# Design review: a minibinder for a TPR repeat-containing protein

The target is a TPR repeat-containing protein from Desulfovibrionaceae.

Target sequence: MAINAFEGLDYPIKGVFSTDREMKIGFGATKRTVMQNVLVFVEQDKGGRIWGQVINENDIPSGERFVISQEELLEAYLPDPSVYHKRVLPAVRNLNKTISRAERHRSHGELFSAEYEFNNALQIDEENVRATFGLGLVYLDRADSQKAQQVFERLILLDAAFESPHKHMFNEFGIKLRKNSMYEESLRFYARAAELAGDDDHLMYNIARSLLESGDNDGAVRYMKKALALNPDLREARMLSKFLEKKT

Starting binder sequence: SPLETLRELARRYPKTVGQLVSAYRAARAGEDPEENEELVDFRVRVLSRLKGVPEEVLFEALREAVS

The two are predicted to dock like this:
Amino acid sequence: MAINAFEGLDYPIKGVFSTDREMKIGFGATKRTVMQNVLVFVEQDKGGRIWGQVINENDIPSGERFVISQEELLEAYLPDPSVYHKRVLPAVRNLNKTISRAERHRSHGELFSAEYEFNNALQIDEENVRATFGLGLVYLDRADSQKAQQVFERLILLDAAFESPHKHMFNEFGIKLRKNSMYEESLRFYARAAELAGDDDHLMYNIARSLLESGDNDGAVRYMKKALALNPDLREARMLSKFLEKKT
Amino acid sequence: SPLETLRELARRYPKTVGQLVSAYRAARAGEDPEENEELVDFRVRVLSRLKGVPEEVLFEALREAVS
Repeated sequence: MAINAFEGLDYPIKGVFSTDREMKIGFGATKRTVMQNVLVFVEQDKGGRIWGQVINENDIPSGERFVISQEELLEAYLPDPSVYHKRVLPAVRNLNKTISRAERHRSHGELFSAEYEFNNALQIDEENVRATFGLGLVYLDRADSQKAQQVFERLILLDAAFESPHKHMFNEFGIKLRKNSMYEESLRFYARAAELAGDDDHLMYNIARSLLESGDNDGAVRYMKKALALNPDLREARMLSKFLEKKT
Repeated sequence: SPLETLRELARRYPKTVGQLVSAYRAARAGEDPEENEELVDFRVRVLSRLKGVPEEVLFEALREAVS
């Protein structure tokens, strides 16, 4: 067989496990270790690293992911396929349906229906990245800067919002902030993205664009130069550079 | 041998192997067979993938252990 043995088993370890986790409670000299049994969604990535994510009260994997060693998984984690298939998968499916419905409402200009459904999703998973972006985009589409600001403040605290799976969404959000003349928020958003994901050419260009539209031409030139230093062939930055040269 | 392989894994991972053997016995006895067969299949796959033991060796060991 010339085919990789994992082609039919290409899907890694994925499922729900239970484990006892240590928690420290108390104050100062009376601090104690308490063990709590928790459900954890476990997923192995393509590099073989094993990730865990605690399952919330509504059966949704939510919050910060953590690394689990192979030995720790084998020693301390007990699989629970019934909870995975009967509780967690249906809950995730239903949450994704709610979010998708909200996104369809927004795409059709039905902004109050979209808001309602995004809020329903956030009641189930308060840290849901898709739903938080979607709600913020609804408020930006509606030009409700006060509510958009409130969602923005929540969103920049979600480290996962700036990871690769959400790149399309955080790009749209940053552009909508700029188009709503929320330039300080746009710049804070991109600064947070650079802090967590590192600099890239499109990020530097987006910063330059926001600086230009806010009236900081010198800043725009600096960041456009940074974008071109990262990618000399970035068409958008070359076009903007030529535009700025004509103005001088 | 298969049974010796399973016994070595049980010494290292008693909770994991204990759950596996218990689920296998329950499935053979007709107790919640769908759930217990799924648990067996899943734990066998996890052990096989992480420790490099072929699944057929683990199933043979399970059959011997409950015989």

All structures here are modeled, and every statement about binding is a prediction drawn from them, not a measurement.

1. The first mutant changes L to G at position 50, in helix 3 of the starting binder, and predicted binding is weaker. The leucine rests against target I13, Q70 and L74, whereas the glycine version cannot be placed on the target with confidence. Glycine offers no side chain to cover this largely nonpolar patch and tends to loosen helices, so either effect could contribute. The starting design remains the template, the best design so far and the basis for the next mutation.

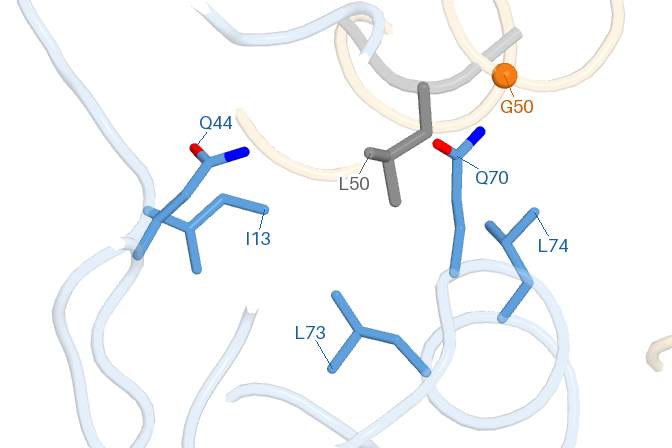
L to G at position 50, with the old side chain in gray, the new residue in orange and target I13, Q44, Q70, L73 and L74 in blue. The close-ups each come from a single predicted structure, whose polar contacts are dashed; the text counts only contacts that most of the models share.

2. Changing V to L at position 46, also in helix 3, is predicted to be neutral. Valine touches target I13, and the longer leucine reaches L74 as well. Elsewhere, however, binder Q19 and R43 lose their hydrogen bonds to the target backbone at P79 and Y77, and binder R49 leaves target F6. The gain and the losses may cancel, and the template keeps valine.

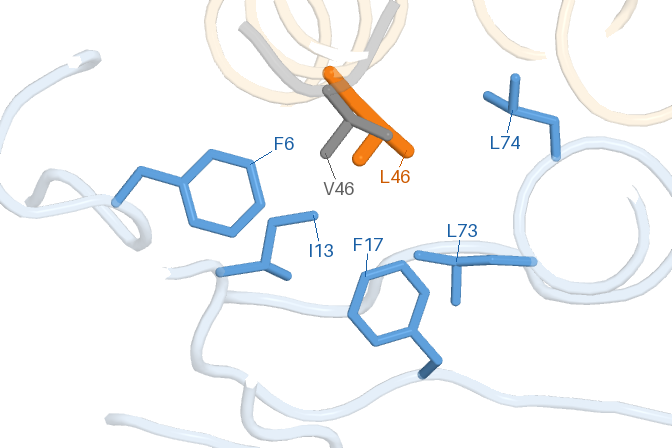
V to L at position 46, shown with target F6, I13, F17, L73 and L74.

3. The mutation R to M at position 45 is predicted to boost binding. This helix 3 arginine has no consistent partner on the target, while methionine just grazes target I13. Binder R49 loses its contact with target F6. An uncharged, nonpolar side chain plausibly suits the neighborhood of an isoleucine better, though so light a touch is only a partial explanation. M45 joins the template.

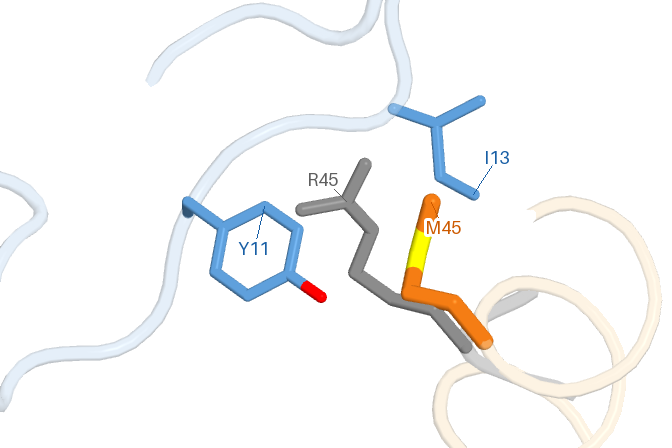
R to M at position 45, shown with target Y11 and I13.

4. With T to S at position 16, in helix 2, predicted binding is stronger. Both residues form a hydrogen bond to the backbone of target L74, so the polar link survives the removal of threonine's methyl group. Meanwhile, binder M45 now settles against target I13. One reading is that the smaller residue lets the binder seat more comfortably. S16 is carried forward with M45.

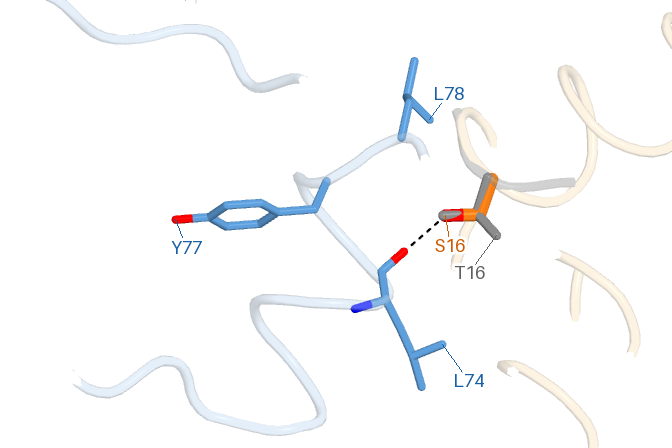
T to S at position 16, shown with target L74, Y77 and L78.

5. For R to H at position 12, in helix 1, the predicted effect is strongly negative. In the template, the arginine forms a salt bridge with target E71. The histidine mutant has no reliable docked arrangement, so its contacts cannot be read. Histidine is shorter, ring-shaped and mostly uncharged, but the model does not reveal why it fares so poorly, and the missing bridge cannot be assumed to be the cause. The mutation is dropped.

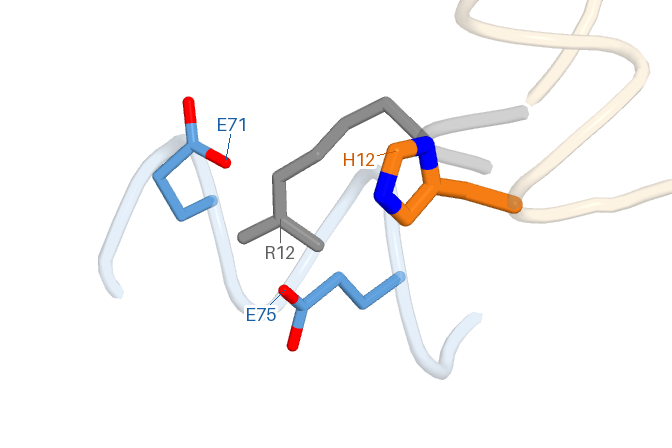
R to H at position 12, with the mutant laid onto the template's pose beside target E71 and E75.

6. Mutating R to Q at position 43, in helix 3, is predicted to be beneficial. Arginine donates a hydrogen bond to the backbone of target Y77 and lies against P79, while glutamine retains only the proline contact. The contacts alone therefore do not explain the gain. Possibly a shorter, neutral side chain costs less to immobilize and shield from water here. The template now carries S16, Q43 and M45.

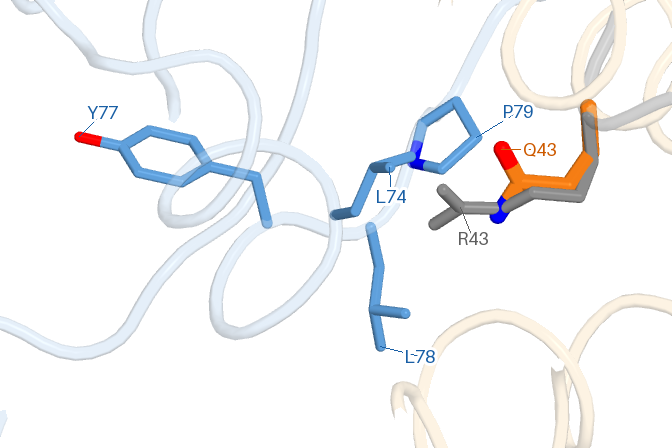
R to Q at position 43, shown with target L74, Y77, L78 and P79.

7. The mutation Y to E at position 13, in the loop after helix 1, is predicted to diminish binding sharply. Tyrosine lies across target E71, L74 and E75 and forms a hydrogen bond with E71. Glutamate keeps only the L74 contact and brings its negative charge close to E75, while binder R12 and K51 lose their salt bridges to target E71. Loss of the ring's packing, together with charge repulsion, is the likely cause. Y13 stays.

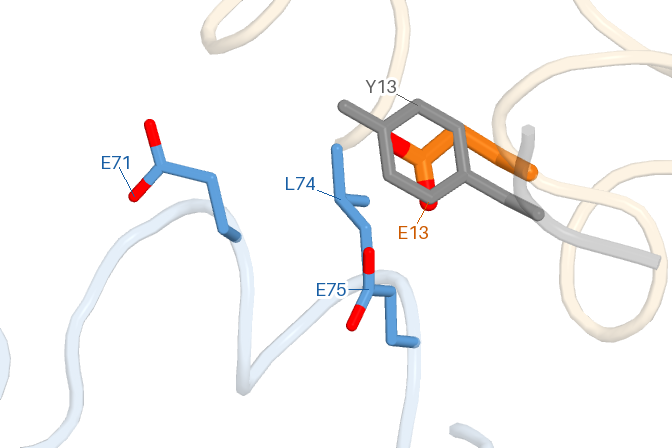
Y to E at position 13, shown with target E71, L74 and E75.

8. Predicted binding is weaker with L to G at position 39. This helix 3 leucine covers target P79 and P81, but glycine merely brushes P81, and binder Q19 loses its hydrogen bond to the backbone of target P79. Proline rings present a nonpolar surface that probably needs a substantial side chain against it, although glycine may also destabilize the helix. The template retains leucine.

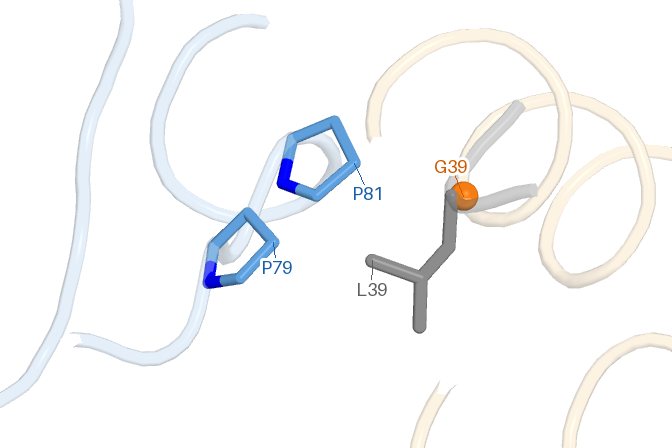
L to G at position 39, shown with target P79 and P81.

9. Changing R to E at position 12 leaves predicted binding about the same. In the current template, the arginine forms salt bridges with target E71 and E75 and leans on E75, whereas glutamate makes no lasting contact. Since even a charge reversal is tolerated, these bridges appear dispensable. The result in mutant 5 thus seems to reflect something particular to histidine. R12 is kept.

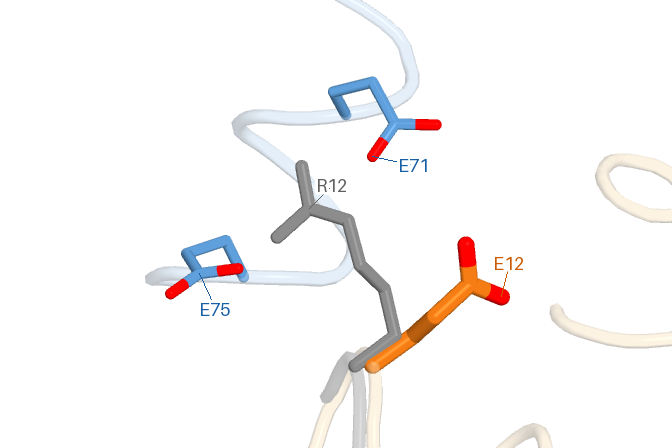
R to E at position 12, shown with target E71 and E75.

10. The predicted effect of Y to F at position 13 is neutral. Without the hydroxyl, the hydrogen bond to target E71 disappears, but the ring still sits against E71, L74 and E75, and binder L47 gains a contact with target L74. Set beside mutant 7, this suggests that the uncharged aromatic ring matters more than the hydrogen bond. The template is unchanged.

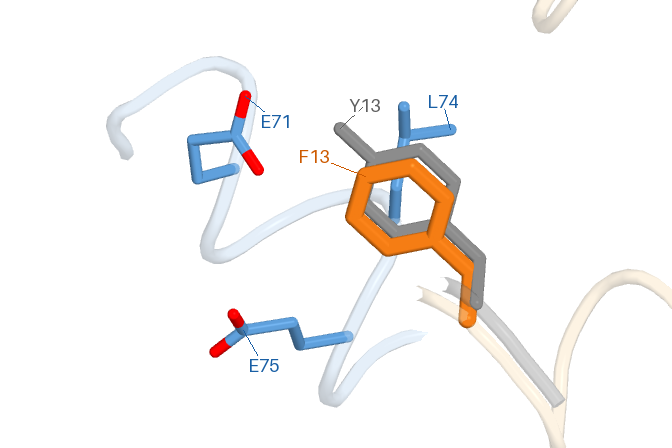
Y to F at position 13, shown with target E71, L74 and E75.

11. Mutating E to A at position 38, in helix 3, makes no clear difference to predicted binding. Glutamate touches target P81 and forms a hydrogen bond with H85, while alanine only skims P81. The polar contact may be worth little in competition with water, or alanine's preference for helices may offset its loss. The mutation is not adopted.

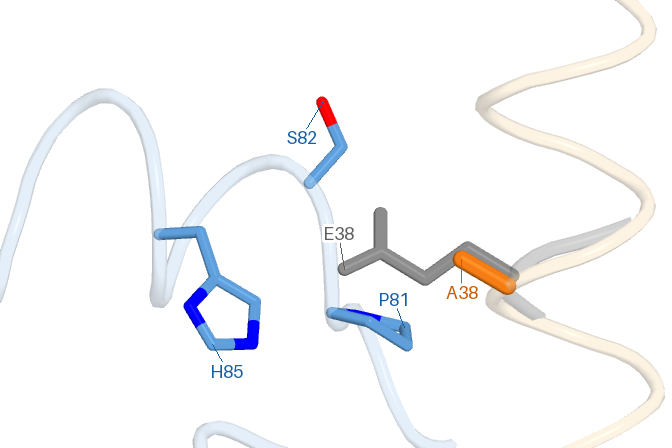
E to A at position 38, shown with target P81, S82 and H85.

12. With L to Y at position 50, predicted binding is much weaker. Leucine nestles among target I13, Q70 and L74, but tyrosine finds no stable contact and the binder shifts on the target. Binder V46 comes away from target I13, and binder K51 loses its salt bridge to target E71. The large ring probably does not fit. Together with mutant 1, this points to a site suited to a medium-sized nonpolar side chain, and L50 stays.

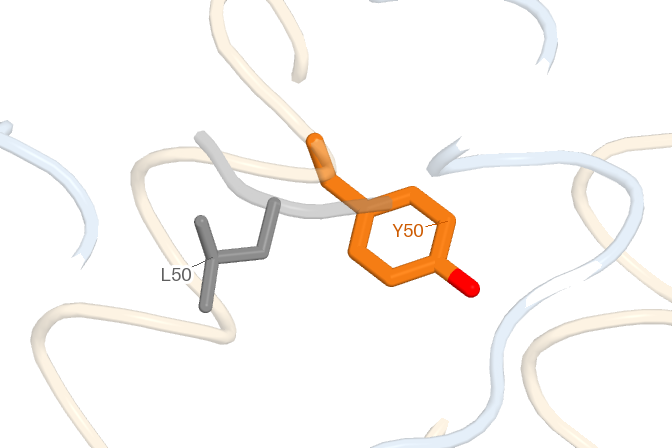
L to Y at position 50, with the template binder laid onto the new pose and no target residue near enough to be drawn.

13. The mutation E to H at position 38 is predicted to be neutral. Histidine rests against target P81 and H85, replacing glutamate's hydrogen bond to H85 with simple packing. Glutamate, alanine and histidine all fare alike despite their different sizes and charges, so this position appears permissive. The template keeps E38.

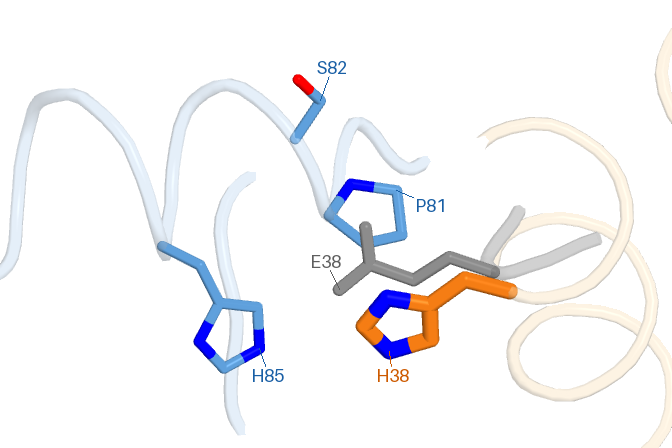
E to H at position 38, shown with target P81, S82 and H85.

14. Predicted binding is essentially unchanged by E to V at position 35, in helix 3. Glutamate contacts target S82, forms a hydrogen bond with it and pairs with the positive charge of target K86. Valine makes only glancing contact with either. These polar interactions seem to bring little net benefit, as is common where water can take their place. E35 remains.

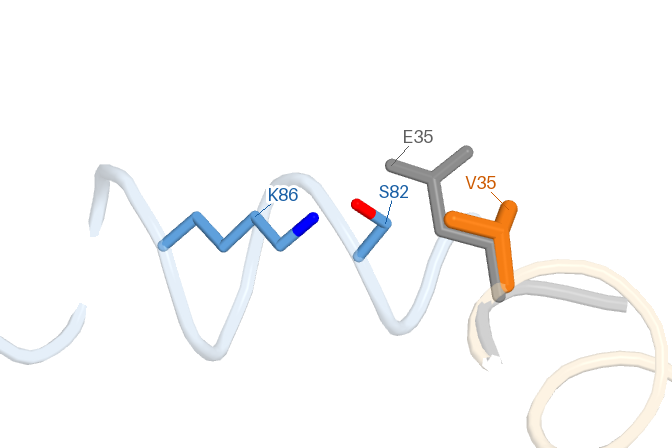
E to V at position 35, shown with target S82 and K86.

15. For K to E at position 51, in helix 3, the predicted effect is neutral. Lysine forms a salt bridge with target E71 and lies against L74, and glutamate preserves only the L74 contact. Binder R12 also loses its bridge to target E71, while binder L47 picks up contact with target L74. Packing around L74 may compensate, or the bridges may simply contribute little. The mutation is not carried forward.

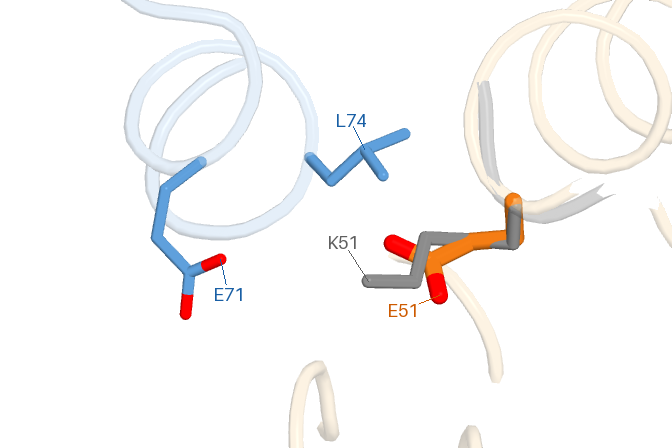
K to E at position 51, shown with target E71 and L74.

The best design overall is mutant 6, which combines T to S at position 16, R to Q at position 43 and R to M at position 45. Its predicted binding is much stronger than that of the starting binder, and its interface is modeled with confidence.

Final binder sequence: SPLETLRELARRYPKSVGQLVSAYRAARAGEDPEENEELVDFQVMVLSRLKGVPEEVLFEALREAVS

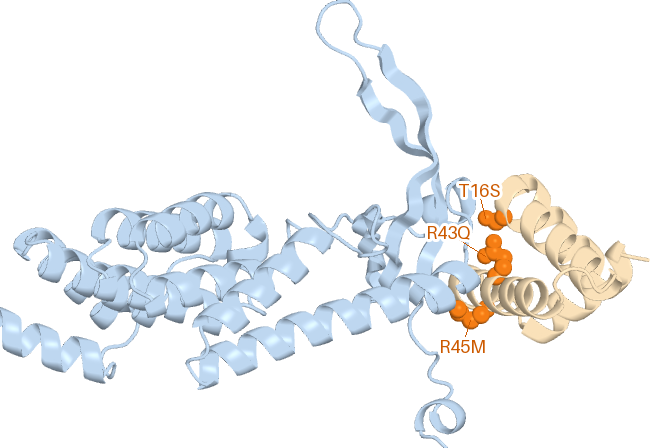
The final complex, with the target in pale blue, the binder in pale orange and the side chains that differ from the start as orange spheres.

The predictions favor a binder that covers target I13, L74, P79 and P81 with well-fitted, largely nonpolar side chains. The binder positions that appear to carry the interface are 50 and 39, each best as leucine among the residues tried, and 13, where either tyrosine or phenylalanine serves. Binder F42 lies against target K14, F17 and P79, and binder Q19 contacts target L78 and the P79 backbone, but their importance is untested.

Around this core, the predictions prefer serine at binder position 16, which keeps the hydrogen bond to the target backbone, and uncharged glutamine and methionine over arginine at 43 and 45. M45 is not among the steady contacts of the final model, so its benefit may be indirect. Salt bridges and side-chain hydrogen bonds from binder positions 12, 35, 38 and 51 look replaceable, and position 46 accepts valine or leucine. The choices predicted to be deleterious, and so best avoided, are glycine at 39 or 50, a bulky tyrosine at 50, histidine at 12, and glutamate at 13, where it faces the target's acidic E71 and E75.